# Substitutions in a minibinder against a DUF1499 protein

The starting design is a helical minibinder of 88 residues, set against a DUF1499 domain-containing protein from Alphaproteobacteria. All structures and changes in binding described here come from computation, not experiment.

Target sequence: MDFATLALTWKPNQFLVLPAGFAAKARAHLVSPSFGRPPDQVLDALKRVALAEPRTALLAEDRAKRRLALVQRSKTFRFPDYIDVEAVPLTGGQTALAIYSRARFGIRDFGVNRARVERWLAALKRELG

Starting design: GRAERLIRRHREVEAEYRGHLGNPEFALVVYRAMLRAAQASPRANSPAGRARQRQLRQEIRDERDAKENLQRAHRQLRRKFLRKLAAA

Predicted complex (target, then binder):
């Protein structure tokens, strides 16, 4: 996922996090916290946090670009939400995240994508803090 | 008891169904209107216009298929629930 050129859809079923000052076409819903860890460590911690949740799977990983693609499916009907992640190195040994979480189908997600991302960021803060 | 457990599980299924139902019929209405507008555009035959029409057609197919699969699965689960409740 190229976060700089990403365009949000018209649907209220998506949530975008970007680092402070990240040059992008889309307006983020949340500015990423920064972590005093190398990008690979932050990305690996996010992968652990995400994969610990039920019905969550890794679709792709590009370590050279510090990117993950994940899916989380609903319990009964297996409807997919897709999550793309990039770990972005900052100055001073800091790392921030670009995260895009969205439902594939329908119009409304009833806050599920925001809640997921906030939950994962909270878990990262506890682990890496 | 058993009947109470069945009803609780069914309520969870219904809540998930309502969340996913999310108005896919309305999404189809919107996408079909967007496709008609793209087809009527002066730039409909440009590379970008053709690409947008392909994207919109794919979104229409995908939403329709997802809706039909959801409705089929829901009917099957509802029938199963009613059979189990009648036996409880």
């Amino acid at each position: 996922m190229d976060f700089a050129t990403l365009a949000l859809t018209w649907k209220p079923n998506q949530f975008l996090v970007l680092p402070a000052g990240f040059a992008a076409k889309a307006r983020a819903h949340l500015v990423s916290p920064s972590f005093g860890r190398p990008p690979d460590q932050v990305l690996d911690a996010l992968k652990r946090v995400a994969l610990a949740e039920p019905r969550t799977a890794l679709l792709a990983e590009d370590r050279a670009k510090r990117r993950l693609a994940l899916v989380q499916r609903s319990k009964t009907f297996r409807f997919p939400d897709y999550i793309d992640v990039e770990a972005v190195p900052l100055t001073g040994g800091q790392t921030a995240l670009a995260i895009y979480s969205r439902a594939r189908f329908g119009i409304r997600d009833f806050g599920v994508n925001r809640a997921r991302v906030e939950r994962w960021l909270a878990a990262l803060k506890r682990e890496l803090g | 008891g058993r009947a109470e457990r069945l009803i609780r599980r069914h309520r969870e299924v219904e809540a998930e169904y309502r969340g996913h139902l999310g108005n896919p019929e309305f999404a189809l209405v919107v996408y079909r209107a967007m496709l008609r507008a793209a087809q009527a555009s002066p730039r409909a035959n440009s590379p970008a216009g053709r690409a947008r029409q392909r994207q919109l057609r794919q979104e229409i197919r995908d939403e329709r298929d997802a809706k039909e699969n959801l409705q089929r699965a829901h009917r099957q689960l509802r029938r199963k629930f009613l059979r189990k409740l009648a036996a409880a």

Two binder helices lie against a surface made mostly of target loops. Val13, Glu16, Tyr17 and His20 on the first helix, and Leu70, Ala73, His74 and Leu77 on the second, gather around the target's Phe77. Farther along, the first helix meets the target's Ile107, Trp10 and Lys11, while the second reaches Arg104, Phe105 and Gly106.

Each step makes one substitution in the parent sequence, meaning the best design up to that point.

## Step 1: Y31G

With Y31G, would you expect a stronger or weaker binder? Neither: predicted binding is comparable to before.

Tyr31, on the first helix, packs against the target's Trp10 and Lys11 and hydrogen-bonds to the lysine. Glycine makes no lasting contact, and binder Glu59 also loses its salt bridge to target Arg104. These interactions appear dispensable, but removing them gains nothing, so the parent sequence stays.

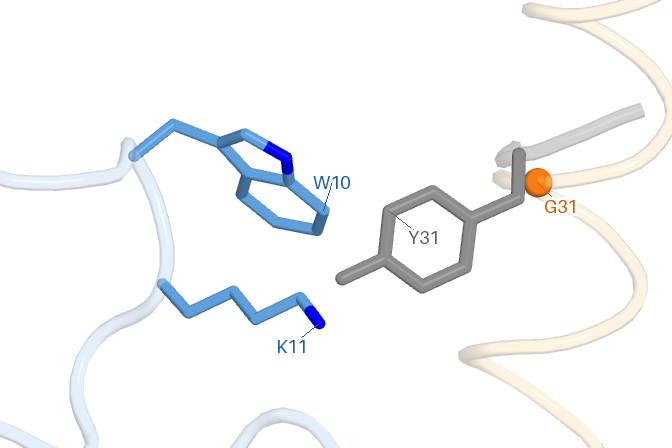
Y31G beside target Trp10 and Lys11, with the old side chain in gray, the new in orange and target residues in blue. Each close-up shows one of several predicted models, with close polar atoms joined by dashes; a bond that most other predictions lack is treated as absent in the text.

## Step 2: Y17G

Before Y17G goes on an order sheet, is it predicted to hurt binding? Yes, severely.

Tyr17, on the first helix, packs against the target's Phe77. With glycine there, no reliable bound arrangement emerges. Losing the ring probably uncovers part of Phe77, and glycine's flexibility may also weaken the helix. The parent sequence keeps its tyrosine.

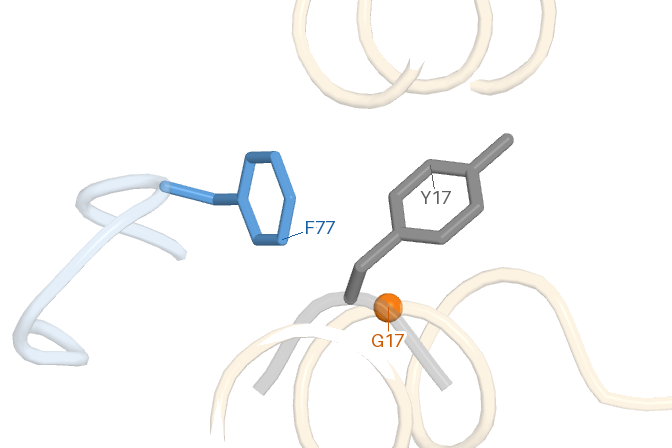
Y17G with target Phe77.

## Step 3: E63T

Up, down or flat: predicted binding after E63T? Flat.

From the second helix, Glu63 forms a salt bridge with target Lys11, lies against Phe105 and hydrogen-bonds to the backbone of Gly106. The shorter, uncharged threonine only grazes Phe105, and binder Tyr31 stops packing on Lys11. Glutamate's contacts seem to bring little net benefit, perhaps because water competes for its polar partners. The parent sequence is unchanged.

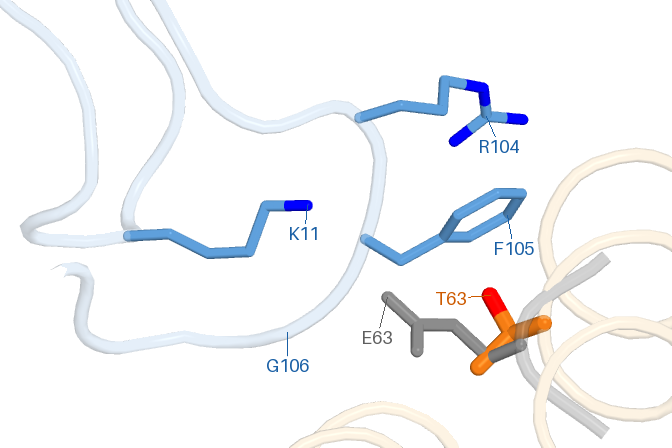
E63T with target Lys11, Arg104, Phe105 and Gly106.

## Step 4: E59V

Is E59V worth pursuing? Not for binding, which is predicted to stay about the same.

Glu59, on the second helix, pairs with the target's Arg104. Valine has no charge and finds no steady partner. Target Lys11 also loses its packing with binder Tyr31 and its salt bridge with Glu63. The binder's Asp62 pairs with Arg104 too, which may make Glu59 redundant. Valine is not adopted.

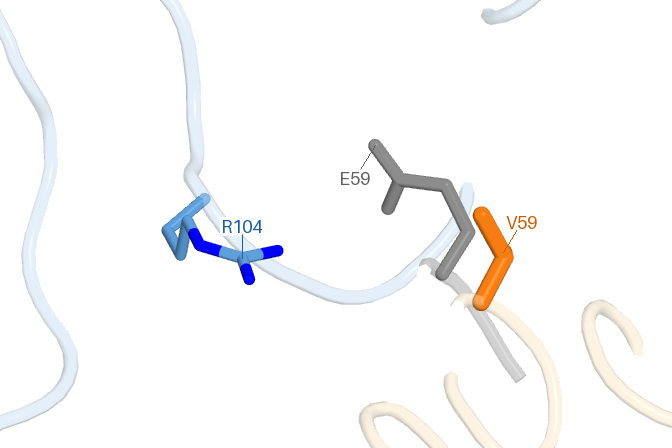
E59V with target Arg104.

## Step 5: E59L

Would E59L make the modelled binder stronger or weaker? Neither; it is much as before.

Leucine is longer than valine, yet it too gives up the bridge to target Arg104 without settling against anything. Binder Glu16 loses hydrogen bonds to target Ser74 and the Phe77 backbone, and binder Tyr31 loses its packing on Lys11. Position 59 seems to offer a hydrophobic side chain nothing to fill. The parent sequence stands.

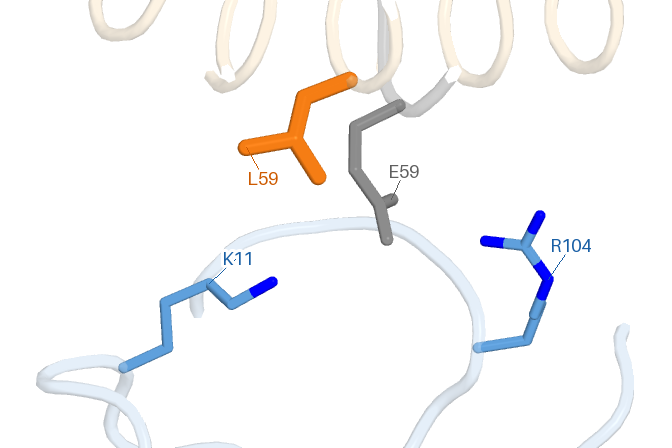
E59L with target Lys11 and Arg104.

## Step 6: L28I

Before anyone orders L28I, should they expect binding to suffer? No, it is predicted to improve.

Neither leucine nor isoleucine at this first-helix position makes steady contact with the target, so the contacts do not explain the gain. Moving the branch closer to the backbone might alter the binder's own packing, but that is conjecture. L28I enters the parent sequence.

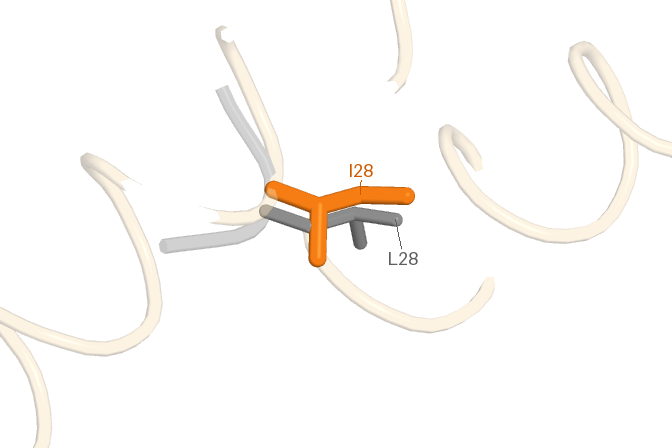
L28I, with no target residue close enough to be drawn.

## Step 7: V13L

Does predicted binding go up, down or stay flat after V13L? Down, by a large margin.

Val13, on the first helix, rests against target Thr76 and Phe77, whereas leucine here keeps only Thr76. Binder Glu16 loses its hydrogen bond to Ser74. Binder Arg9 loses one to Thr76, though it also escapes the like charge of target Lys75. The extra length probably fits this spot poorly, and valine stays.

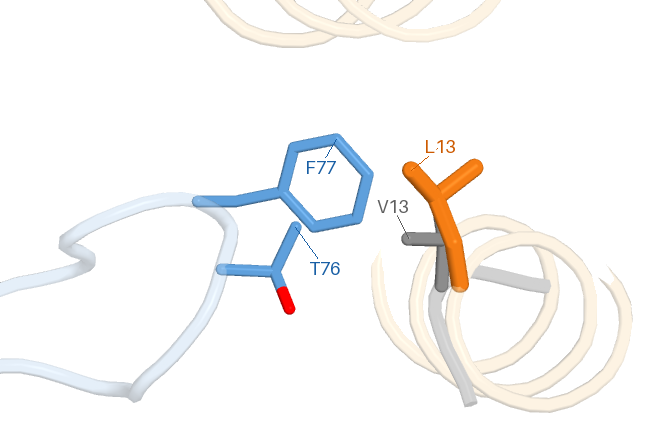
V13L with target Thr76 and Phe77.

## Step 8: F26D

Is the F26D variant worth pursuing? Yes, it is predicted to bind far better.

Phe26, on the first helix, packs against target Ile107. Aspartate trades that hydrophobic contact for a salt bridge with the neighbouring Arg108, and another bridge appears between binder Glu12 and target Lys75. A small acid plausibly suits this positively charged stretch of loop better than a bulky ring. F26D joins L28I in the parent sequence.

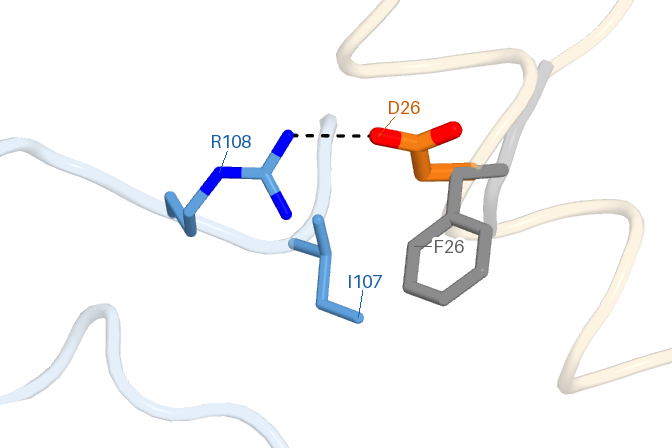
F26D with target Ile107 and Arg108.

## Step 9: L70V

If L70V is made, is the computed result a stronger or weaker binder? Weaker.

Leu70, on the second helix, packs against target Phe77 and Phe79. Valine still touches both, and binder Asp26 and Ala27 gain contact with target Ile107, so no missing partner accounts for the decline. The shorter side chain may fill the space beside the rings less well, and valine is less suited to a helix. Leucine remains.

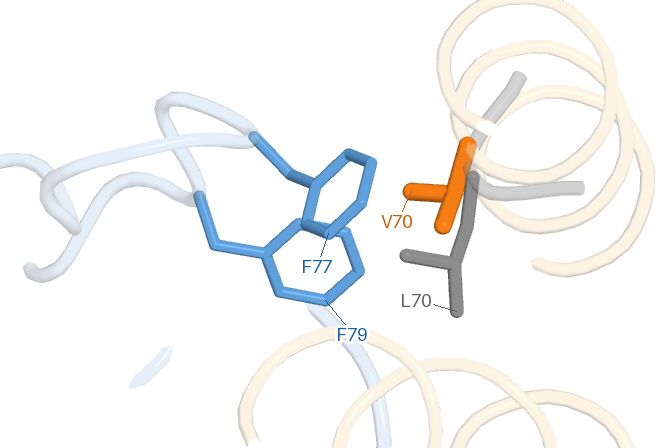
L70V with target Phe77 and Phe79.

## Step 10: E16L

Ahead of ordering E16L, is there a predicted cost to binding? Yes, a large one.

Glu16, on the first helix, hydrogen-bonds to target Ser74 and Thr76 and to the backbone of Thr76 and Phe77, while packing on those last two residues. Leucine keeps only the Phe77 packing. Binder Ala27 gains contact with Ile107, but the binder's Glu12 and Tyr31 lose their bridge to Lys75 and packing on Lys11, respectively. The loop probably needs a hydrogen-bond acceptor, so the parent sequence keeps Glu16.

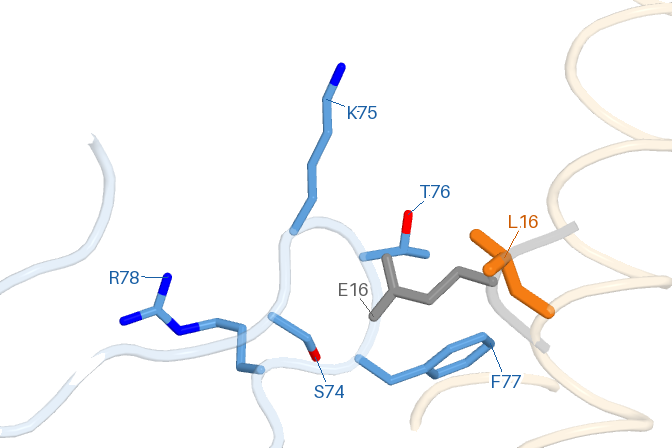
E16L with target Ser74, Lys75, Thr76, Phe77 and Arg78.

## Step 11: A27G

Up, down or flat: modelled binding after A27G? Sharply down.

In the parent sequence, Ala27 on the first helix sits against target Gly106. Glycine merely brushes Ile107, and binder Tyr31 stops packing on Lys11. Alanine's methyl group likely provides a close fit against the target backbone while also steadying the helix. The substitution is dropped.

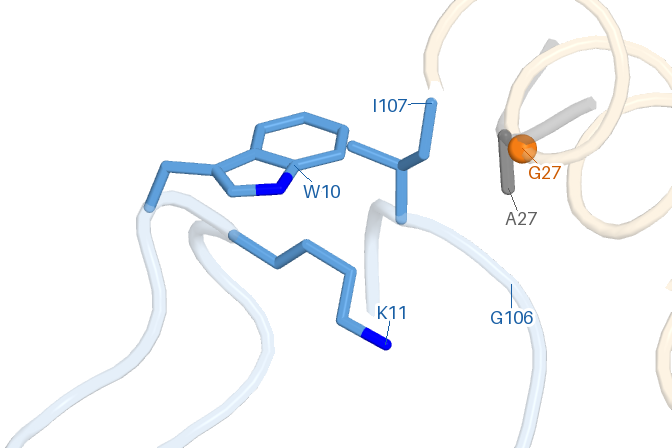
A27G with target Trp10, Lys11, Gly106 and Ile107.

## Step 12: N23V

Is N23V worth following up for binding? No, it is predicted to bind far worse.

Asn23, on the first helix, packs on target Gly106 and hydrogen-bonds to the backbone of Ile107 and Arg108. Valine touches the latter two but cannot form those bonds, and binder Asp26 loses its bridge to Arg108. New contacts from binder His20 to Ser74 and Ala27 to Ile107 do not compensate. The amide appears to hold this loop in register, and it stays.

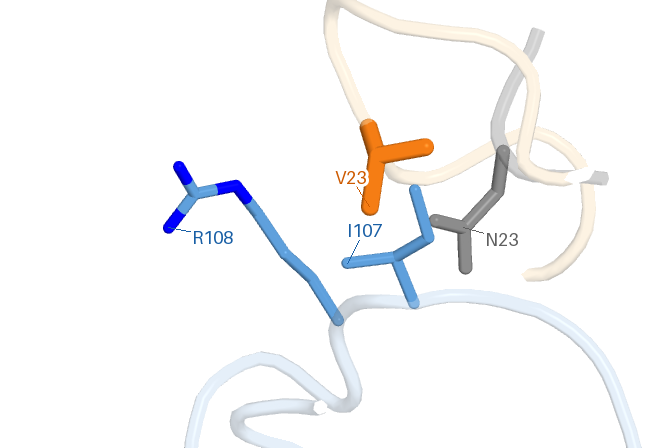
N23V with target Ile107 and Arg108, the old binder laid onto the new pose.

## Step 13: V13L

With Asp26 now in the parent sequence, would you expect V13L to strengthen or weaken binding? It is predicted to weaken it, though less drastically than before.

This time leucine keeps both of valine's target partners, Thr76 and Phe77, while binder Glu12 loses its bridge to Lys75. Losing Phe77 therefore cannot explain both results. More likely, the larger side chain disturbs how the helix sits against this loop. Valine is retained.

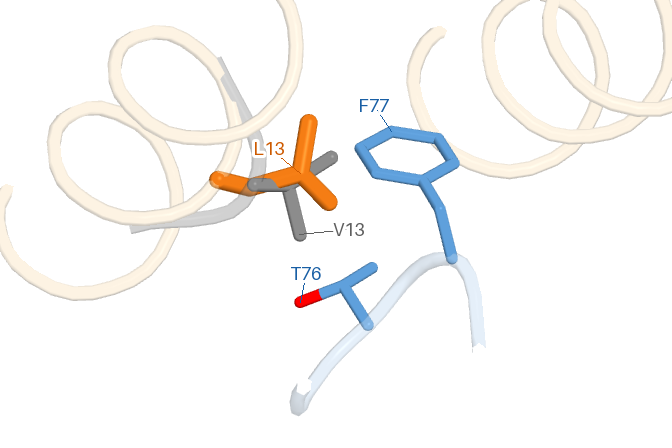
V13L with target Thr76 and Phe77.

## Step 14: E16F

Before E16F goes out for synthesis, is it expected to harm binding? Yes, predicted binding suffers greatly.

Like leucine, phenylalanine packs on target Phe77 but replaces none of glutamate's hydrogen bonds. The changes at binder Glu12, Ala27 and Tyr31 from step 10 recur, and binder His20 also loses Phe77. Two different hydrophobic residues now point to a need for polar bonding here. The parent sequence is unchanged.

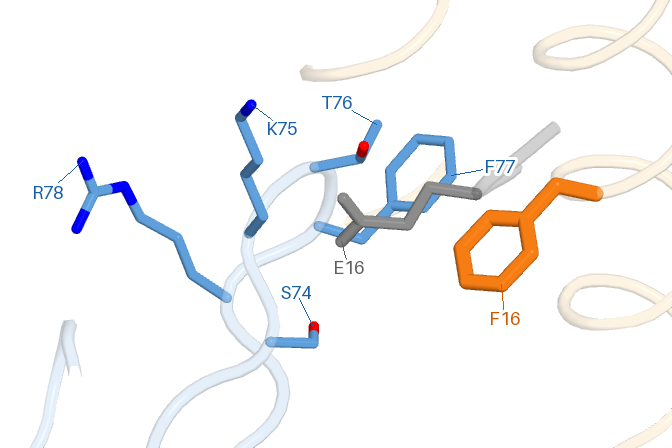
E16F with target Ser74, Lys75, Thr76, Phe77 and Arg78.

## Step 15: E59N

Is predicted binding up, down or flat after E59N? Essentially flat.

Neutral asparagine loses the bridge to target Arg104 and makes no stable contact. Binder Ala27 gains Ile107, while target Lys11 loses its packing with Tyr31 and its bridge with Glu63. Polar and hydrophobic replacements fare alike, suggesting that position 59 contributes little. The parent sequence keeps glutamate.

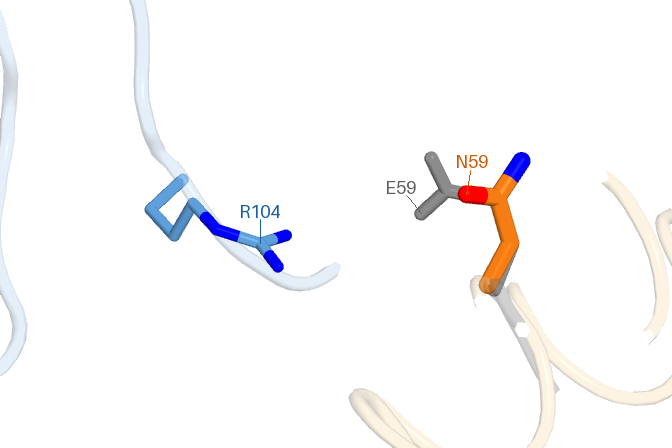
E59N with target Arg104.

## Step 16: P24L

Does P24L deserve pursuing? Yes, it is predicted to bind better.

Pro24, on the first helix, makes only glancing contact with target Gly106. Leucine reaches Phe79 and Phe105, probably covering hydrophobic surface that proline leaves open. The gain comes even though binder Glu12 loses its bridge to Lys75, and Glu16 loses its Ser74 bond and Thr76 packing. Glu16 still hydrogen-bonds to Thr76. P24L is carried forward.

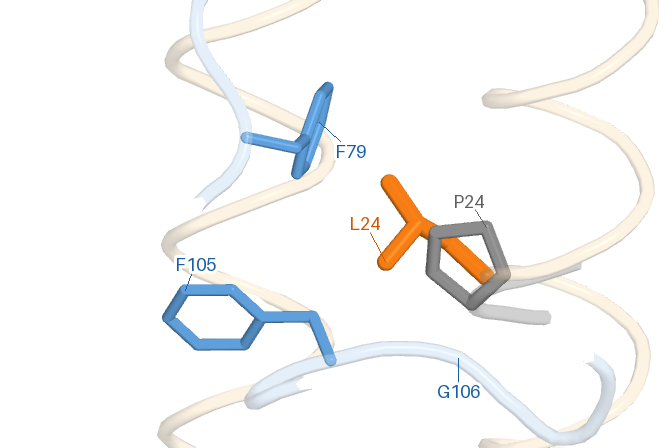
P24L with target Phe79, Phe105 and Gly106.

## The resulting design

The best design combines L28I, F26D and P24L. It is predicted to bind far better than the starting design, and its interface is modelled with confidence.

Final design: GRAERLIRRHREVEAEYRGHLGNLEDAIVVYRAMLRAAQASPRANSPAGRARQRQLRQEIRDERDAKENLQRAHRQLRRKFLRKLAAA

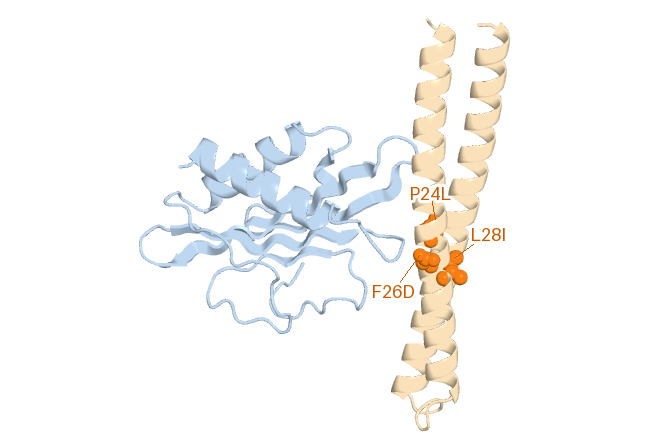
The whole final complex, with the target in pale blue, the binder in pale orange and side chains that differ from the start as orange spheres.

## What this target wants from a binder

The predictions favor well-fitted hydrophobic cover for the target's Phe77, Phe79 and Phe105. On the binder, that means a ring such as Tyr17, compact Val13, and leucine at 24 and 70. Ala27 suits the close approach to target Gly106, and Ile28 is favored for reasons the contacts leave unclear.

They also favor polar partners for the target's loops: binder Glu16 bonding to Thr76 and its backbone, Asn23 bonding to the backbone of Ile107 and Arg108, and Asp26 pairing with Arg108. Binder positions 31, 59 and 63 tolerate the substitutions tried, so their contacts appear secondary.

The changes predicted to cost binding, and so to avoid, are hydrophobic residues at binder positions 16 and 23, glycine at 17 or 27, lengthening Val13 to leucine, and shortening Leu70 to valine.